# An antibody Fv against a Methanomicrobiales DGC domain protein

Target, a DGC domain protein from Methanomicrobiales (possibly a single domain of it): MAFTVVACSGISSTGKLTAQTGTALLHRCGGQIEACVGARAAALEDAVRHADRILILDGCEDCCGMKKVRALGVEPDLHVVATACGIKKRGMDDPQYAEIECLAAAVRAAMGECRK

Starting Fv: VH: EVQLVESGAEVKKPGASVKVSCKASGYTFTDYFMHWVRQAPGQRLEWMGWIYPALGTTKYSQKFQDRVTITRDTSASTAYMELSSLRSEDTAIYYCARRPEFYRGGVVYYSRGVLGYWGQGTLVTVSS VL: QSALTQPASVSGSPGQSITISCTGTSSNVGYGDFVSWFQQHPGKAPKLMLYDVSKRPSGVSSRFSGSKSGNTASLTISGLQAEDEADYYCSSSTRNRDIVFGGGTKLTVL

Co-folded model of the target and the binder:
Amino acid sequence: MAFTVVACSGISSTGKLTAQTGTALLHRCGGQIEACVGARAAALEDAVRHADRILILDGCEDCCGMKKVRALGVEPDLHVVATACGIKKRGMDDPQYAEIECLAAAVRAAMGECRK
Amino acid sequence: EVQLVESGAEVKKPGASVKVSCKASGYTFTDYFMHWVRQAPGQRLEWMGWIYPALGTTKYSQKFQDRVTITRDTSASTAYMELSSLRSEDTAIYYCARRPEFYRGGVVYYSRGVLGYWGQGTLVTVSS
Amino acid sequence: QSALTQPASVSGSPGQSITISCTGTSSNVGYGDFVSWFQQHPGKAPKLMLYDVSKRPSGVSSRFSGSKSGNTASLTISGLQAEDEADYYCSSSTRNRDIVFGGGTKLTVL
């Protein structure tokens, strides 16, 4: 019943944002999130195939995390795109704390309650 | 706007094969799995399998894996389901189907195991 | 291979409420909240009425509601109308991400 987060993890600002937000969520929401894995990580296939629920955290409309998971023969359960949540691409700038909090809030709303 | 249009009804003899087509429009064909589901008269729906059109990879239900082949033609935005060694109990309506997407506050939500867009169905009759 | 268990038929009068059950196992209905309900009129493709146990797609009347307890999901139709007369199927994702359907329930509106 817990989610495995797959973060796009690209080098763009929104790609970096997904990786940092996924890590923050794993530490804050351990009851609802059991793992966070990068879309390019060697462990991706094993994590995805054994996950009960999969949340894709993509930085932009390229949807690289979603594409990687579909290539493994899995249709994920939730898809959050940072730019669709109002976060703007800023080239390759580092993520801001406010952006991480904004994206984390969007993910928590999508999953329901995760404050326990 | 999403439309799935299937090929016409077929009549086959036992031992033959049938190939049903499903032409997709209104979305990027390669972005979504295409599922096949059948329904014998008065019977429950049975999931047969899926194809991921971008790669041509498939998964088949164990019941059908020895007789079903699902393929696609990406240039035609069309999926195909072929069932071989037909028997009278294969008389059914065959549907193609796709998962829906849902939006909530900027989140694209997909529900696990949900089929929201359906073809009109193809009746395959297997009789002597 | 295992079908979800639904009653074969249910009936009700216009304006009443009816409930259709869908019973599976801990490997499907009891595993997560991945239950859908479909309405099927004769000669038509199934129409998605509910997903994730209780959520309605856009365009589906609020008269359709759903719930789940343990291995049993339920569809409730309130304010029954003549056009609700149809077959109703539940489905569930399995632990292996297969899809399993119920045997179907014929709803008759008297």
């Amino acid at each position: 019943m817990a989610f495995t987060v797959v973060a796009c993890s690209g080098i763009s600002s929104t790609g970096k944002l997904t990786a940092q937000t996924g890590t923050a969520l794993l530490h804050r929401c351990g009851g609802q999130i059991e793992a966070c894995v990068g879309a390019r990580a060697a462990a991706l296939e094993d994590a995805v195939r054994h996950a009960d629920r999969i949340l894709i955290l993509d930085g932009c409309e390229d949807c690289c995390g979603m594409k990687k998971v579909r290539a493994l023969g899995v249709e994920p359960d939730l898809h959050v795109v940072a730019t669709a949540c109002g976060i703007k691409k800023r080239g390759m700038d580092d993520p801001q704390y406010a952006e991480i909090e904004c994206l984390a809030a969007a993910v928590r709303a999508a999953m329901g309650e995760c404050r326990k | 706007e999403v439309q799935l249009v299937e090929s016409g009804a077929e009549v086959k003899k036992p031992g033959a094969s049938v190939k049903v087509s499903c032409k997709a429009s209104g979305y990027t064909f390669t972005d979504y799995f295409m599922h096949w589901v059948r329904q014998a008269p008065g019977q429950r729906l049975e999931w047969m399998g899926w194809i991921y059109p971008a790669l041509g990879t498939t998964k088949y239900s164990q019941k059908f894996q020895d007789r079903v082949t699902i393929t696609r033609d990406t240039s035609a935005s069309t999926a195909y389901m072929e069932l071989s060694s037909l028997r009278s109990e294969d008389t059914a309506i065959y549907y193609c189907a796709r998962r829906p997407e849902f939006y909530r506050g900027g989140v694209v939500y997909y529900s696990r195991g949900v089929l929201g867009y359906w073809g009109q169905g193809t009746l395959v009759t297997v009789s002597s | 291979q295992s079908a979800l268990t639904q009653p074969a038929s249910v009936s009700g009068s216009p304006g009443q409420s009816i409930t259709i059950s869908c019973t599976g196992t801990s490997s499907n209905v009891g595993y997560g909240d991945f239950v859908s309900w479909f309405q099927q009129h004769p000669g038509k493709a199934p129409k998605l009425m509910l997903y994730d146990v209780s959520k309605r797609p856009s365009g589906v009347s609020s008269r359709f509601s759903g719930s789940k307890s343990g291995n049993t999901a339920s569809l409730t139709i309130s304010g029954l109308q003549a056009e609700d007369e149809a077959d109703y199927y539940c489905s569930s994702s399995t632990r292996n991400r297969d899809i399993v359907f119920g045997g179907g329930t014929k709803l008759t509106v008297l």

The site centres on the target's stretch from Arg70 to Val80, which leaves a helix, passes through a loop carrying the acidic Glu75 and Asp77, and enters a strand. Asp52, Arg53 and the helix around Ala110 extend this surface. Binder residues are labelled HC for the heavy chain and LC for the light chain, and unlabelled residues belong to the target. Numbering is sequential along each chain and follows no antibody convention.

Every structure here, and every gain, loss or lack of change, is a computed estimate rather than a measurement. Each mutant is made from, and compared with, the best design so far, called the working design.

## HC CDR3 beside Asp52 and Asp77

The substitution HC p.Arg112Ile is expected to hurt badly. In the working design, the arginine hydrogen-bonds to the backbone of Asp52 and rests against Asp77. Isoleucine is shorter, uncharged and has no side-chain donor, so it probably suits this acidic patch poorly. The mutant cannot be placed reliably on the target, which leaves its own contacts unknown.

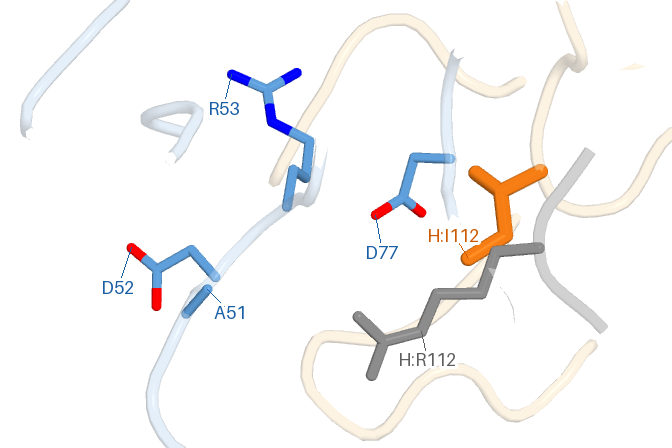
HC p.Arg112Ile is shown near Asp52, Arg53 and Asp77, with the old side chain in gray, the new one in orange and target residues in blue. These views use one predicted model apiece and draw its polar contacts as dashes; the discussion ignores those that don't recur across predictions.

## HC CDR1 and CDR2 at the end of the target helix

With HC p.Tyr52Phe, the modelled interface deteriorates sharply. The tyrosine lies against Arg70, whereas the mutant has no dependable binding geometry. Only a hydroxyl is removed, and the original packing contact does not explain why that matters so much.

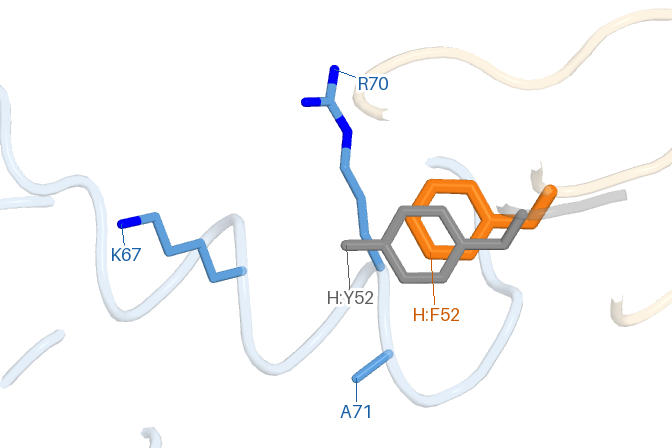
HC p.Tyr52Phe is shown with Lys67, Arg70 and Ala71.

The reverse exchange at another position, HC p.Phe33Tyr, also brings a large deterioration in the model. The phenylalanine covers Arg70, Gly73, Val74 and Glu75, where the helix gives way to the loop. An added hydroxyl might crowd this surface or be buried without a partner, although the mutant complex is too uncertain to show either.

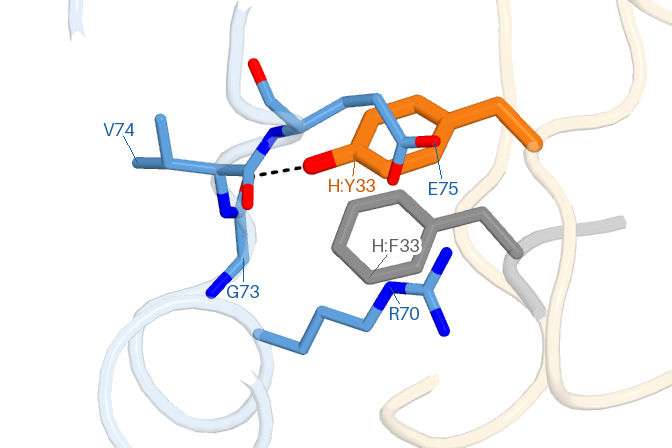
HC p.Phe33Tyr appears beside Arg70, Gly73, Val74 and Glu75.

Combining HC p.Phe33Asp with HC p.Leu55Thr is expected to hurt severely. The pair replaces both the ring on the target loop and the leucine touching Ala71, and no credible arrangement emerges. Aspartate could be repelled by Glu75, and threonine offers less nonpolar surface than leucine, but their effects cannot be separated here.

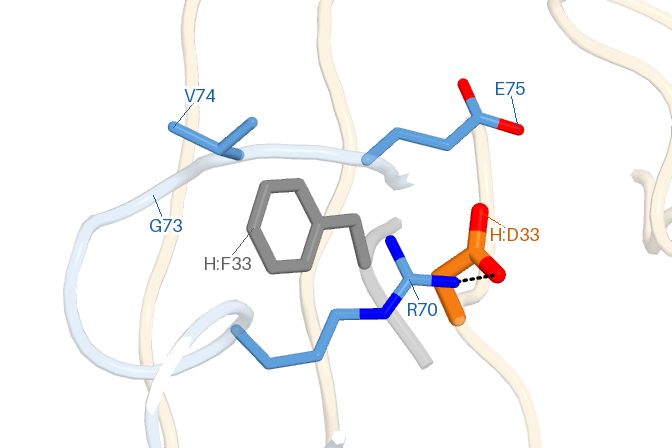
HC p.Phe33Asp is drawn with Arg70 and the loop residues Gly73 to Glu75.

The modelled interface also deteriorates greatly with HC p.Phe33Leu alone. Leucine remains hydrophobic but lacks the flat face that phenylalanine lays over Arg70 and the loop. Its contacts are unresolved, yet the result suggests that hydrophobicity is not enough at this position.

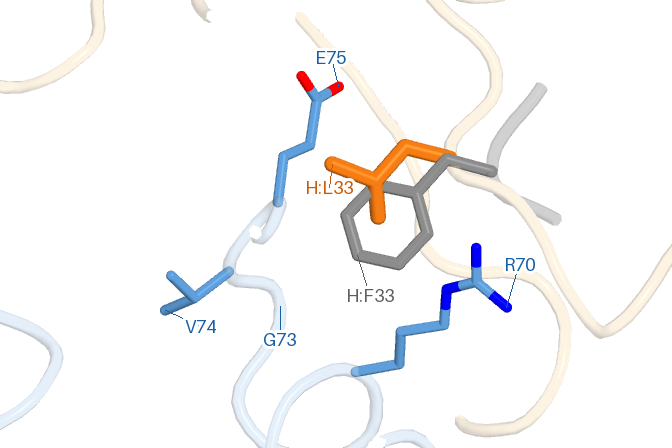
HC p.Phe33Leu is seen against Arg70, Gly73, Val74 and Glu75.

## HC CDR3 along the acidic loop and strand

HC p.Tyr110Asn is expected to hurt a great deal. The tyrosine side chain lies on Met66 and His79, while its backbone hydrogen-bonds to that of Asp77. Asparagine could in principle keep the backbone bond, but the mutant finds no trustworthy placement. The large ring may help hold this part of CDR3 against the target.

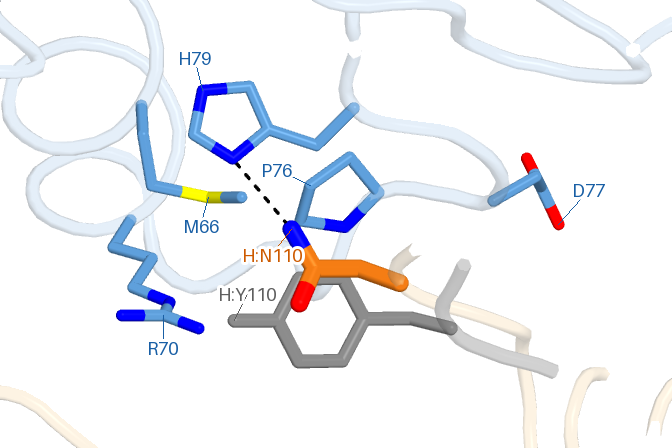
HC p.Tyr110Asn is shown among Met66, Asp77 and His79.

When HC p.Arg99Tyr and HC p.Ser111Tyr are made together, the modelled interface deteriorates steeply. HC Arg99 sits against Glu75, forms a salt bridge with it and hydrogen-bonds to the Pro76 backbone, while HC Ser111 only grazes Asp77. Lost charge pairing is a plausible cause, as is added bulk at HC position 111. No reliable mutant structure is available to distinguish them.

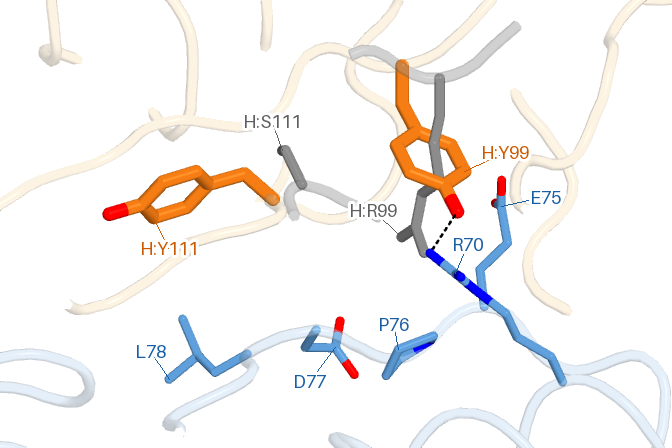
HC p.Arg99Tyr and HC p.Ser111Tyr appear with Glu75, Pro76 and Asp77.

A large deterioration is likewise predicted for HC p.Arg112Trp. Tryptophan has ample surface and a hydrogen-bond donor, but no dependable contacts emerge to replace those of arginine with Asp52 and Asp77. Taken with the isoleucine result, this suggests a need for a flexible, positively charged side chain.

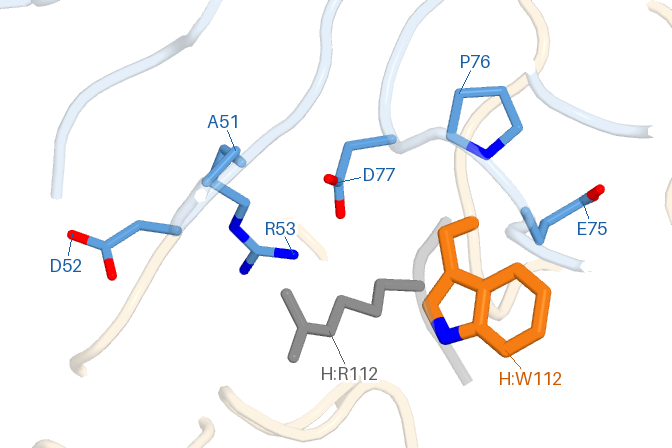
HC p.Arg112Trp is drawn near Asp52, Arg53, Glu75 and Asp77.

## HC CDR1 and CDR2 around Glu75 and Ala71

Truncation by HC p.Phe33Ala is expected to hurt heavily. A methyl group can hardly cover Arg70 and the loop as the ring does, and the Fv's position becomes uncertain. Since tyrosine and leucine also fare poorly, the site appears to select for both the shape and the nonpolar edge of phenylalanine.

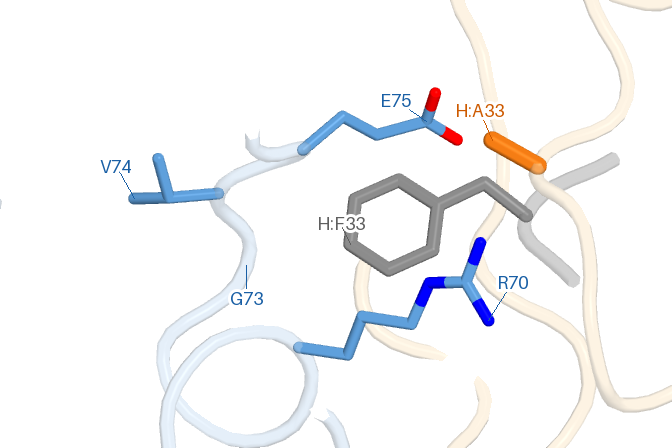
HC p.Phe33Ala is shown facing Arg70, Gly73, Val74 and Glu75.

HC p.His35Arg leaves the modelled interface about as good as before. The histidine's hydrogen bond to Glu75 gives way to a salt bridge with the same residue. The added attraction may be offset by the cost of accommodating a larger, charged group, especially as HC Arg99 already pairs with Glu75. Histidine stays, and the starting Fv is still the working design.

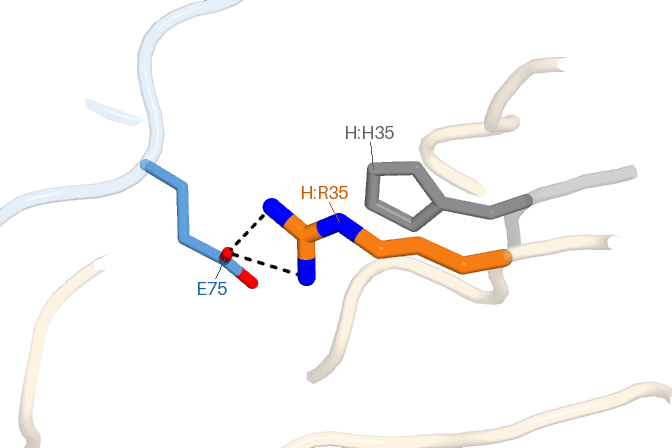
HC p.His35Arg is shown with Glu75.

With HC p.Thr57Ile, the modelled interface improves. Threonine makes no lasting contact with the target, whereas isoleucine reaches Ala71, which HC Leu55 also touches. Elsewhere, HC Tyr110 gains packing against Asp77. A larger nonpolar side chain probably covers the alanine more fully, and the substitution enters the working design.

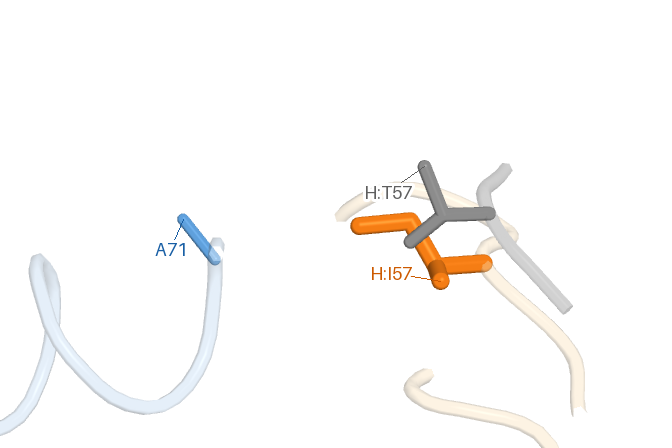
HC p.Thr57Ile appears next to Ala71.

## The LC edge and the arginines at the loop

The pair LC p.Gly32Val and LC p.Phe34Asn is expected to hurt greatly. LC position 32 only brushes Met1 both before and after. At LC position 34, the ring's packing against Arg53 is replaced by a glancing contact with Asp77.

The changes reach the other chain, where HC His35, HC Arg99 and HC Val108 lose their hydrogen bonds to Glu75, Pro76 and His79, respectively. HC Arg99 also comes near the similarly charged Arg70. The LC edge may therefore help orient the whole Fv, though neither substitution is isolated as the cause. Neither is kept.

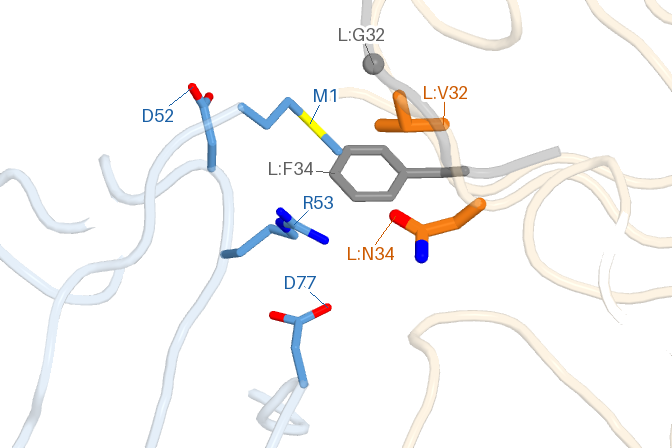
LC p.Gly32Val and LC p.Phe34Asn are drawn with Met1, Asp52, Arg53 and Asp77.

HC p.Arg99Trp together with LC p.Arg97Ala makes the modelled interface deteriorate drastically. In the working design, HC Arg99 forms salt bridges with Glu75 and Asp77 and a hydrogen bond to the Pro76 backbone, while LC Arg97 leans on Val74. The mutant has no well-defined bound structure. Removing positive charge opposite an acidic loop is a likely explanation, although the bulk of tryptophan may contribute. Both arginines remain.

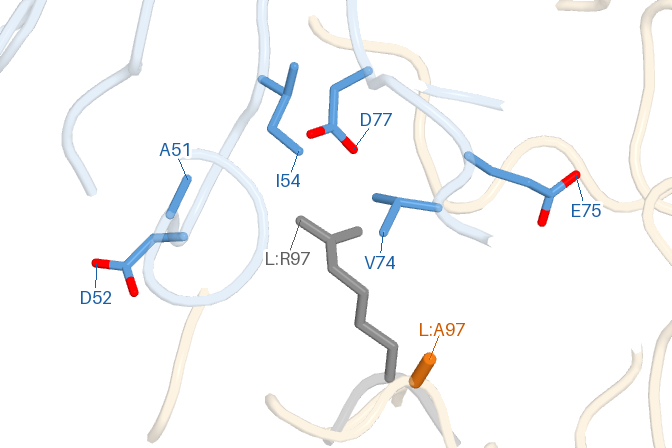
LC p.Arg97Ala is shown near Val74, Glu75 and Asp77, with the mutant laid onto the earlier design's pose.

## The HC CDR3 tip at Val80 and Ala110

HC p.Val107Trp is expected to help. Valine contacts Val80 and Ala110, and the larger indole keeps these while extending to Ala106. HC Asp31 gains a salt bridge with Arg70, but the backbone hydrogen bond between HC Val108 and His79 disappears, as does the packing of LC Tyr31 against Met1. Broader nonpolar coverage and the new ion pair seem to outweigh those losses, and this mutant becomes the working design.

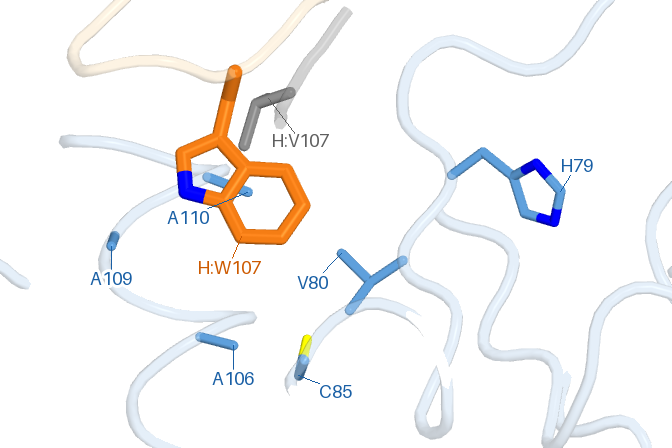
HC p.Val107Trp is shown with Val80, Ala106 and Ala110, with the previous binder laid onto the new pose.

On making HC p.Trp107Thr and HC p.Ser111Pro together, the modelled interface improves further. Threonine touches Val80 and Ala110 without reaching Ala106, and proline has no persistent target contact where serine skimmed Asp77. The backbone bond from HC Val108 to His79 returns, along with the contact between LC Tyr31 and Met1. HC Asp31 loses its salt bridge to Arg70, and LC Arg97 no longer rests on Val74.

A smaller residue may let CDR3 settle against the target strand again, and proline may stiffen the loop in a suitable shape. Neither is tested alone, so the credit belongs to the pair, and both are carried forward.

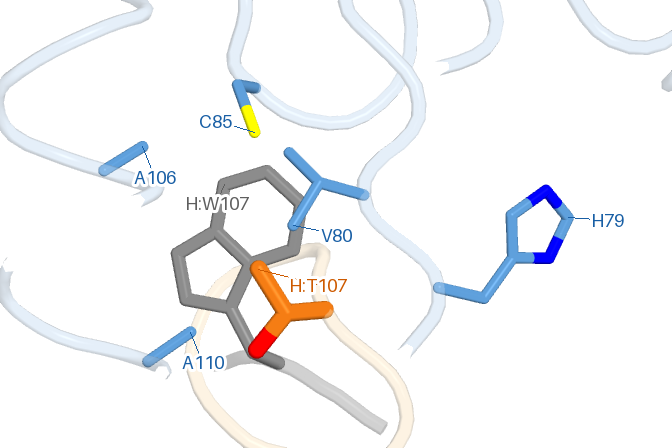
HC p.Trp107Thr is shown with His79, Val80, Ala106 and Ala110, with the previous binder laid onto the new pose.

## The interface as a whole

The best design overall differs from the start by HC p.Thr57Ile, HC p.Val107Thr and HC p.Ser111Pro. Its modelled interface is greatly improved over that of the starting Fv and is predicted with confidence.

Final Fv: VH: EVQLVESGAEVKKPGASVKVSCKASGYTFTDYFMHWVRQAPGQRLEWMGWIYPALGITKYSQKFQDRVTITRDTSASTAYMELSSLRSEDTAIYYCARRPEFYRGGTVYYPRGVLGYWGQGTLVTVSS VL: QSALTQPASVSGSPGQSITISCTGTSSNVGYGDFVSWFQQHPGKAPKLMLYDVSKRPSGVSSRFSGSKSGNTASLTISGLQAEDEADYYCSSSTRNRDIVFGGGTKLTVL

In this model the Fv also reaches further along the target's C-terminal helix. HC Arg104 forms a salt bridge with Glu113, LC Lys55 hydrogen-bonds to the Glu113 backbone, and HC Tyr109 touches Cys114 as well as Leu78. No mutant tests these contacts directly.

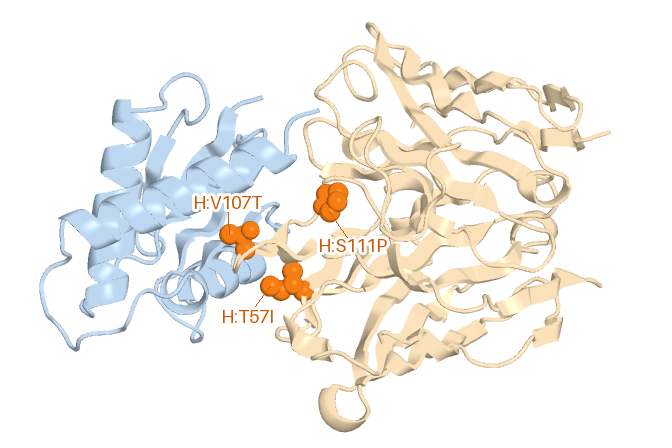
The whole final complex is shown with the target in pale blue, the binder in pale orange and the side chains that differ from the start as orange spheres.

The predictions favor a binder that meets the acidic region of Asp52, Glu75 and Asp77 with flexible, positive hydrogen-bond donors. The evidence is most direct for HC Arg112, while HC Arg99 and LC Arg97 are supported only by paired substitutions. Around them, the models prefer particular aromatic rings: HC Phe33 over the loop, HC Tyr52 on Arg70, HC Tyr110 by Asp77 and, less certainly, LC Phe34 on Arg53. Either histidine or arginine at HC position 35 can serve Glu75.

The room for predicted gains lies at the margins. Nonpolar isoleucine suits HC position 57 beside Ala71. HC position 107 accepts quite different side chains against Val80 and Ala110, and of the combinations tried, threonine there with proline at HC position 111 does best. The changes to avoid, on these predictions, are trading the central arginines for neutral residues and altering the central rings, even by a single hydroxyl.